Substitutions in a minibinder for a pentatricopeptide repeat protein

The target is a pentatricopeptide repeat-containing protein from Pentapetalae.

Target sequence: MKQVVQKARLTPRPVIVMKVMATLRANREIWKAVELIEFLERKGIPVGFESYELVVEGCLECCEYVLTGKVIVAMTERGFIPYIRVRQKVVEGLVNVNEFKLAYSVRESFAELGS

Starting binder: MDKEAEELIKEMLKNPENREENLERLLRMLEEMAEEDDDGSAPSPKYRVLARAFIVFFKVVFDELDQ

Every structure and effect described here is a computed prediction, not a measurement.

1. Leu27Trp replaces a leucine in the binder's second helix that rests against target Leu10 and Pro12. Predicted binding comes out far weaker than for the baseline, the starting design. No reliable pose emerges, so the idea that tryptophan is too bulky here remains a conjecture.

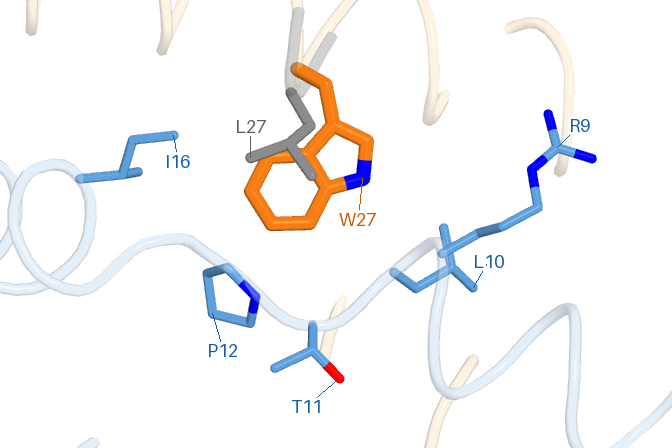
Leu27Trp near target Leu10 and Pro12, with the old side chain gray, the new one orange and target residues blue. Throughout, dashed lines are the polar contacts of just the one model drawn; the text follows the consensus of the predictions, so the two can differ.

2. This candidate combines Glu24Asp, Glu35Lys and Leu65Ile. Binder Glu24 pairs with target Arg9 and touches Leu10, Glu35 grazes target Arg13, and Leu65 meets target Gln3, Gln6 and Lys7. The predicted verdict is a large loss. Asp24 keeps the salt bridge but leaves Leu10, Ile65 leaves Gln6, and Lys35 makes no lasting contact. Poorer packing may contribute, but no single substitution can be blamed.

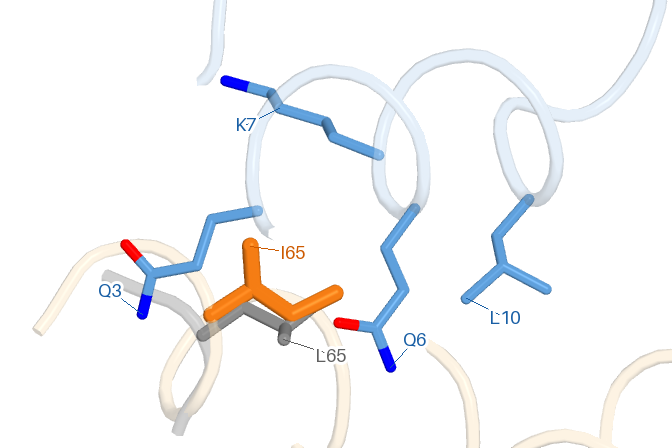
Leu65Ile with target Gln3, Gln6 and Lys7.

3. Ala34Ser and Tyr47Gln alter two residues lying against target Lys19, while Leu65Glu changes the leucine beside target Gln6 and Lys7. The candidate is predicted to be a much weaker binder. Gln47 hydrogen-bonds to target Thr23, but Glu65 disengages and binder Asp66 loses its salt bridge to target Lys7. Polar replacements may give up more packing than the hydrogen bond repays.

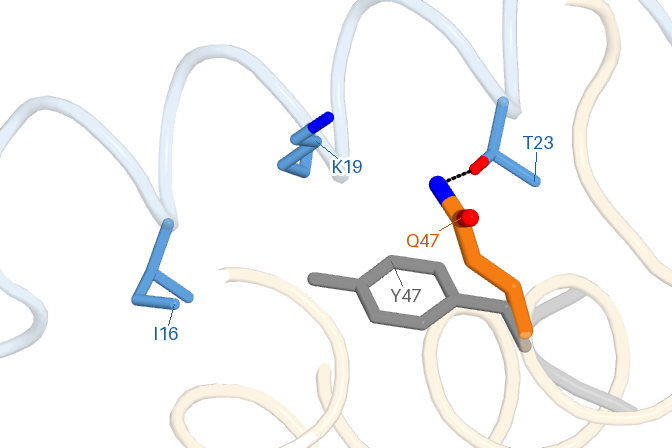
Tyr47Gln with target Lys19 and Thr23.

4. Tyr47His, Arg48Ala and Asp63Phe replace the binder's contacts with target Lys19, Thr23, and Phe39 and Lys43, respectively. The computed effect is strongly unfavorable. His47 and Ala48 only brush the target, and Phe63 gives up the Lys43 salt bridge without finding a partner. All three sites lose contact, which probably explains the decline.

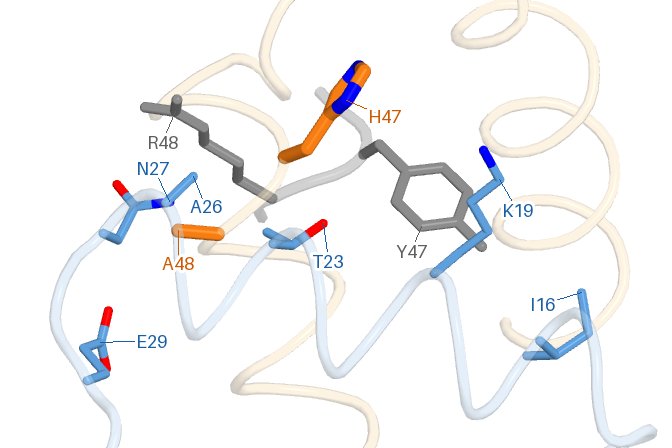
Arg48Ala and Tyr47His with target Lys19, Thr23 and Asn27.

5. Arg52Leu, in the binder's third helix, replaces an arginine that forms a salt bridge with target Glu29. Predicted binding comes out stronger, and this becomes the baseline. Leu52 lies against target Glu29 and Lys32, while binder Arg48 takes over the salt bridge. Leucine plausibly suits the hydrocarbon stems of these charged residues and avoids placing a positive charge near Lys32.

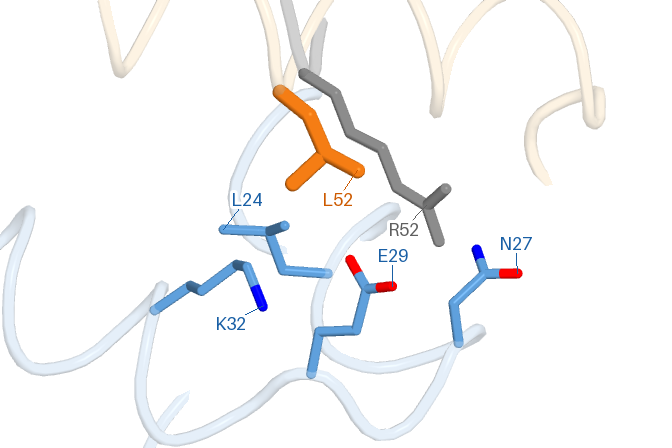
Arg52Leu with target Glu29 and Lys32.

6. Ala34Gly, Tyr47Met and Ile55Val come together. Ala34 touches target Lys19, Tyr47 touches Lys19 and Thr23, and Ile55 reaches Val20, Leu24 and Leu36. The predicted verdict is a gain, and all three are carried forward. The Gly34 backbone hydrogen-bonds to Lys19, Met47 keeps both partners, and Val55 retains only Leu24. Binder Leu30 now meets target Ile16 and Val20, so the slimmer side chains may together let the helices settle more snugly.

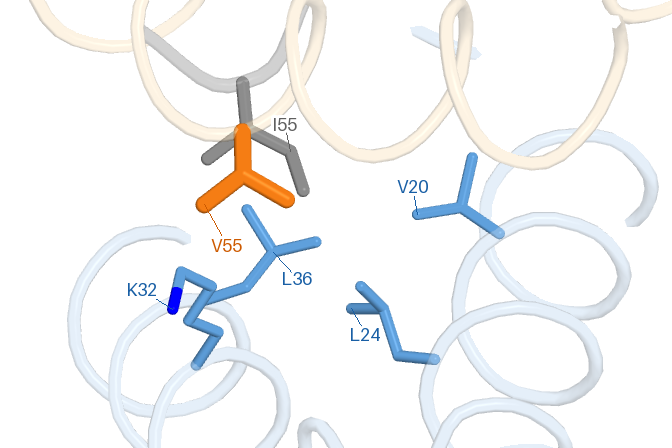
Ile55Val with target Val20, Leu24 and Leu36.

7. Gly40Leu changes a binder loop residue with no stable contact, and Phe58Thr changes a ring nestled among target Pro12, Leu36, Phe39 and Leu40. The candidate is predicted to bind more weakly. The new leucine reaches target Ala22, but Thr58 scarcely reaches the hydrophobic patch, which it is probably too small and polar to fill.

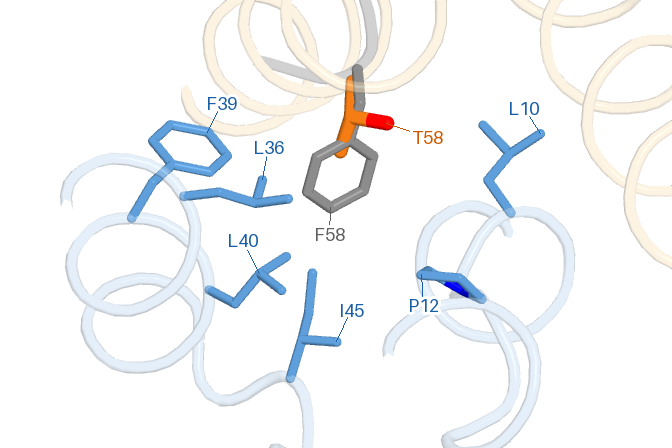
Phe58Thr with target Pro12, Leu36, Phe39 and Leu40.

8. Glu24Ile replaces the partner of target Arg9 and Leu10, while Phe62Glu replaces a ring touching target Lys7, Leu10, Thr11, Phe39 and Ile45. The computed effect is neutral, and the baseline stays. Ile24 trades a salt bridge for packing against Arg9. Glu62 makes the opposite trade, pairing with Lys7 while still touching Phe39. Gains and losses may cancel.

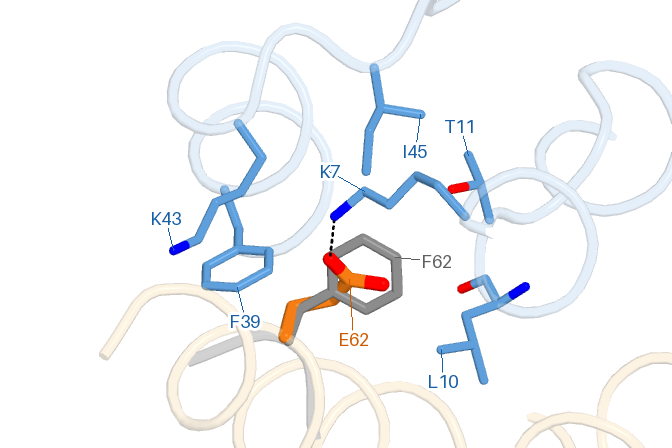
Phe62Glu with target Lys7, Leu10, Phe39 and Ile45.

9. Gly40Leu is now made alone, at the loop position without a steady partner. Predicted binding comes out about equal to the baseline, which is retained. The leucine meets target Met18 and Ala22, perhaps offset by the loss of a salt bridge between binder Asp38 and target Lys19. This points to Phe58Thr as the liability in candidate 7.

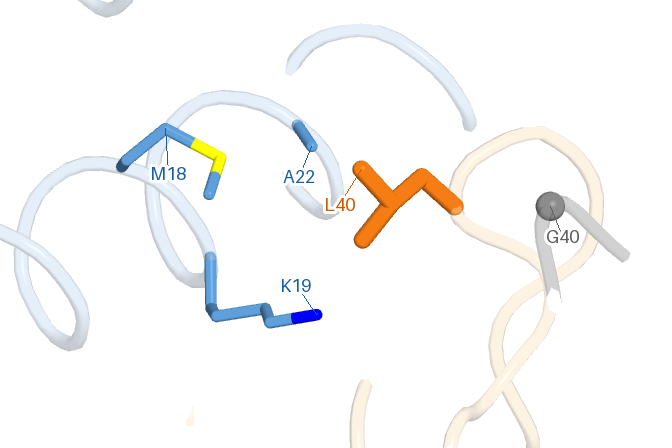
Gly40Leu near target Met18, Lys19 and Ala22, with the old binder superimposed on the new pose.

10. Ala51Ser adds a hydroxyl to a small residue facing target Thr23. The predicted verdict is neutral, and alanine stays. Serine keeps the same contact, suggesting that either small side chain fits.

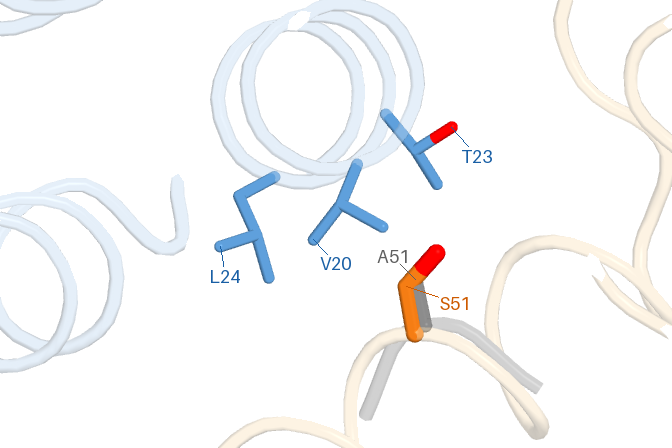
Ala51Ser with target Val20, Thr23 and Leu24.

11. Pro43Glu changes a loop proline lying on target Thr23 and Ala26, and Phe58Val changes the ring in the patch around target Phe39. The candidate is predicted to be a weaker binder. Both new side chains make only glancing contact. Valine is nonpolar, so position 58 may need size as well, although losing the proline could also matter.

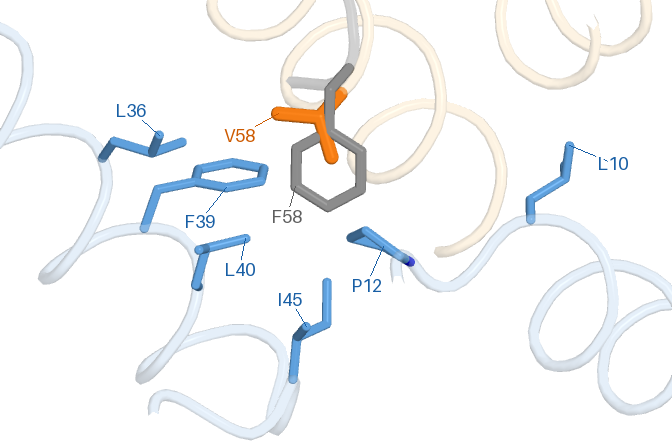
Phe58Val with target Pro12, Leu36, Phe39 and Leu40.

12. Leu23Tyr enlarges a residue resting on target Leu10. The computed effect is unfavorable. Tyr23 keeps that contact and adds a hydrogen bond to the Leu10 backbone, but binder Leu30 leaves target Val20 and binder Leu52 leaves target Glu29. The larger ring may shift the binder enough to loosen distant packing.

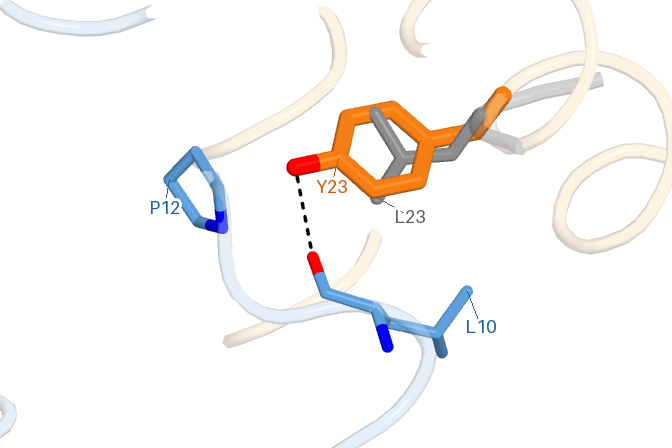
Leu23Tyr with target Leu10 and Pro12.

13. Glu20Leu, Ala51Ser and Phe58Thr alter residues touching target Leu10, Thr23 and the Phe39 patch, respectively. Predicted binding comes out weaker than for the baseline. Leu20 adds contact with target Gln6 and Ser51 with Val20, but Thr58 only skims Phe39. Ala51Ser was neutral alone, and the vacated patch is again the likeliest cause.

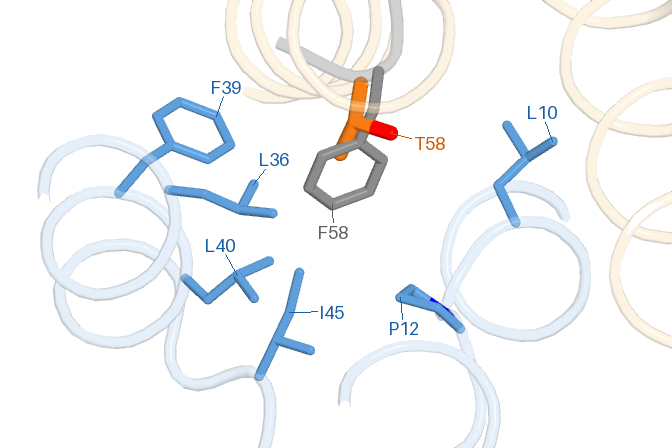
Phe58Thr with target Pro12, Phe39 and Leu40.

14. This candidate carries Leu23Ser, Asp38Glu and Leu52Phe. Leu23 touches target Leu10, Asp38 pairs with target Lys19, and Leu52 lies on target Glu29 and Lys32. The predicted verdict is a large loss. Ser23 hardly reaches Leu10, and the other two lose steady contact. Keeping charge or hydrophobicity seems insufficient when shape changes, though the three effects cannot be separated.

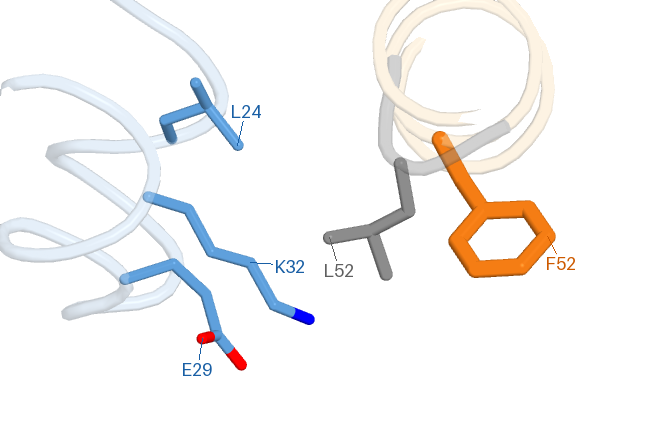
Leu52Phe with target Leu24, Glu29 and Lys32.

15. Leu30Tyr, Leu52Glu and Phe62Glu replace nonpolar contacts with target Ile16 and Val20, Glu29 and Lys32, and the surface around Leu10 and Phe39, respectively. The candidate is predicted to bind far more weakly and has no dependable pose. Glu62 was tolerated in candidate 8, so crowding by Tyr30 or repulsion between Glu52 and target Glu29 is suspected, without structural confirmation.

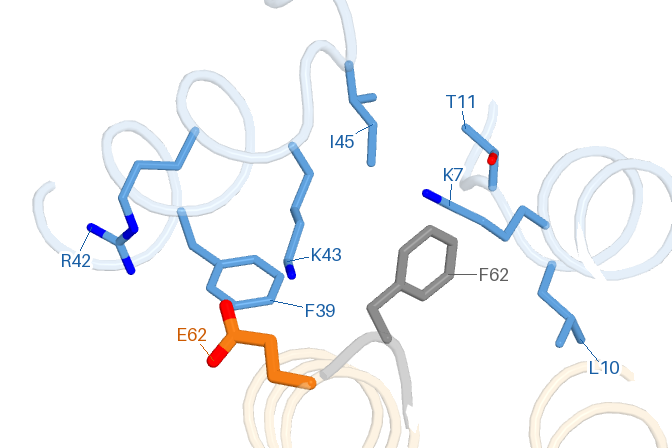
Phe62Glu near target Lys7, Phe39 and Lys43, with the variant superimposed on the baseline pose.

16. Glu31Asp, Arg48Val and Phe58Val come together. Glu31 pairs with target Arg13 and touches Ile16, Arg48 now hydrogen-bonds to target Asn27, and Phe58 fills the Phe39 patch. The computed effect is unfavorable. Asp31 switches to target Lys19, which loses its bonds to binder Gly34 and Asp38. Val48 keeps only packing against Asn27, and Val58 again falls short of the patch, a likely contributor.

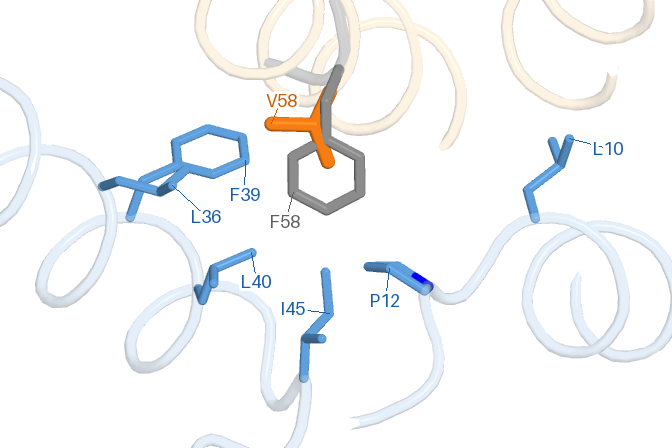
Phe58Val with target Leu36, Phe39 and Leu40.

17. Glu20Leu changes a residue touching target Leu10, and Asp37Met changes one with no lasting contact. Predicted binding comes out stronger, and both enter the baseline. Leu20 offers Leu10 a nonpolar neighbor, while Met37 lies against target Lys19. Added hydrophobic contact is a plausible reason, although neither substitution is tested alone.

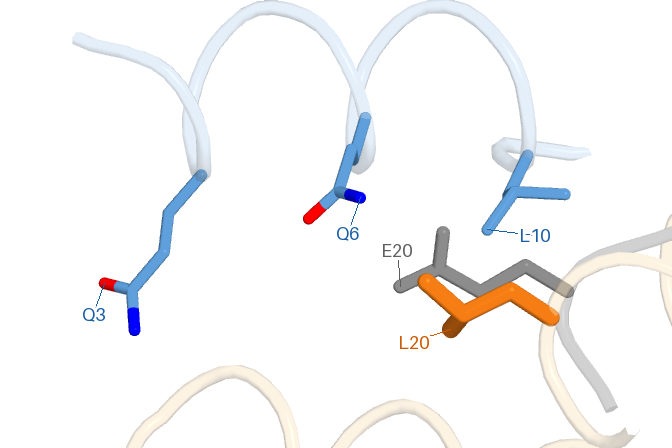
Glu20Leu with target Gln3, Gln6 and Leu10.

Candidate 17 is the best design overall, carrying Glu20Leu, Ala34Gly, Asp37Met, Tyr47Met, Arg52Leu and Ile55Val. It is predicted to bind far better than the starting design, with a confidently modelled interface.

Final binder: MDKEAEELIKEMLKNPENRLENLERLLRMLEEMGEEMDDGSAPSPKMRVLALAFVVFFKVVFDELDQ

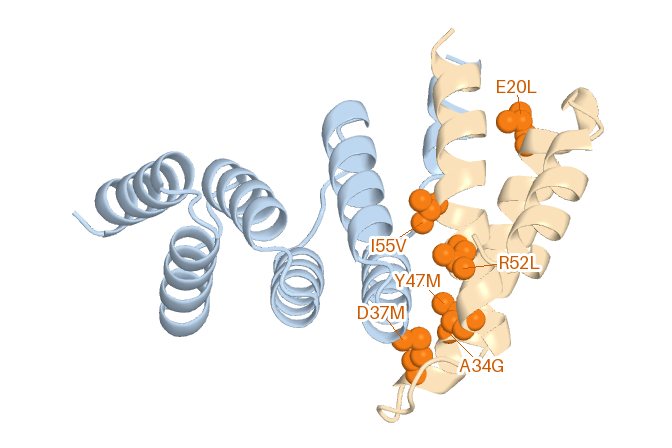
The final complex, with the target pale blue, the binder pale orange and side chains that differ from the start shown as orange spheres.

The predictions favor a well-fitted nonpolar face on the binder's second and third helices. Position 58 appears to need a large hydrophobic side chain against target Pro12, Phe39 and Leu40, since every candidate with threonine or valine there fares worse. Leucines at 20, 23 and 27 suit target Leu10, Leu30 covers target Ile16 and Val20, and leucine is preferred at 52 beside target Glu29 and Lys32. Gly34, Met37 and Met47 gather around target Lys19, and Val55 meets target Leu24, though these are supported only in combination.

Around this core, the favored design keeps binder Glu24, Glu31, Asp38, Asp63 and Asp66 opposite target Arg9, Arg13, Lys19, Lys43 and Lys7, and retains Leu65 beside target Gln6. Positions 40 and 51 tolerate the changes tried, as does 62 when paired with Glu24Ile. The predictions argue against bulky aromatics at 23 or 27, against shrinking Phe58, and against assuming that a new hydrogen bond will repay lost packing.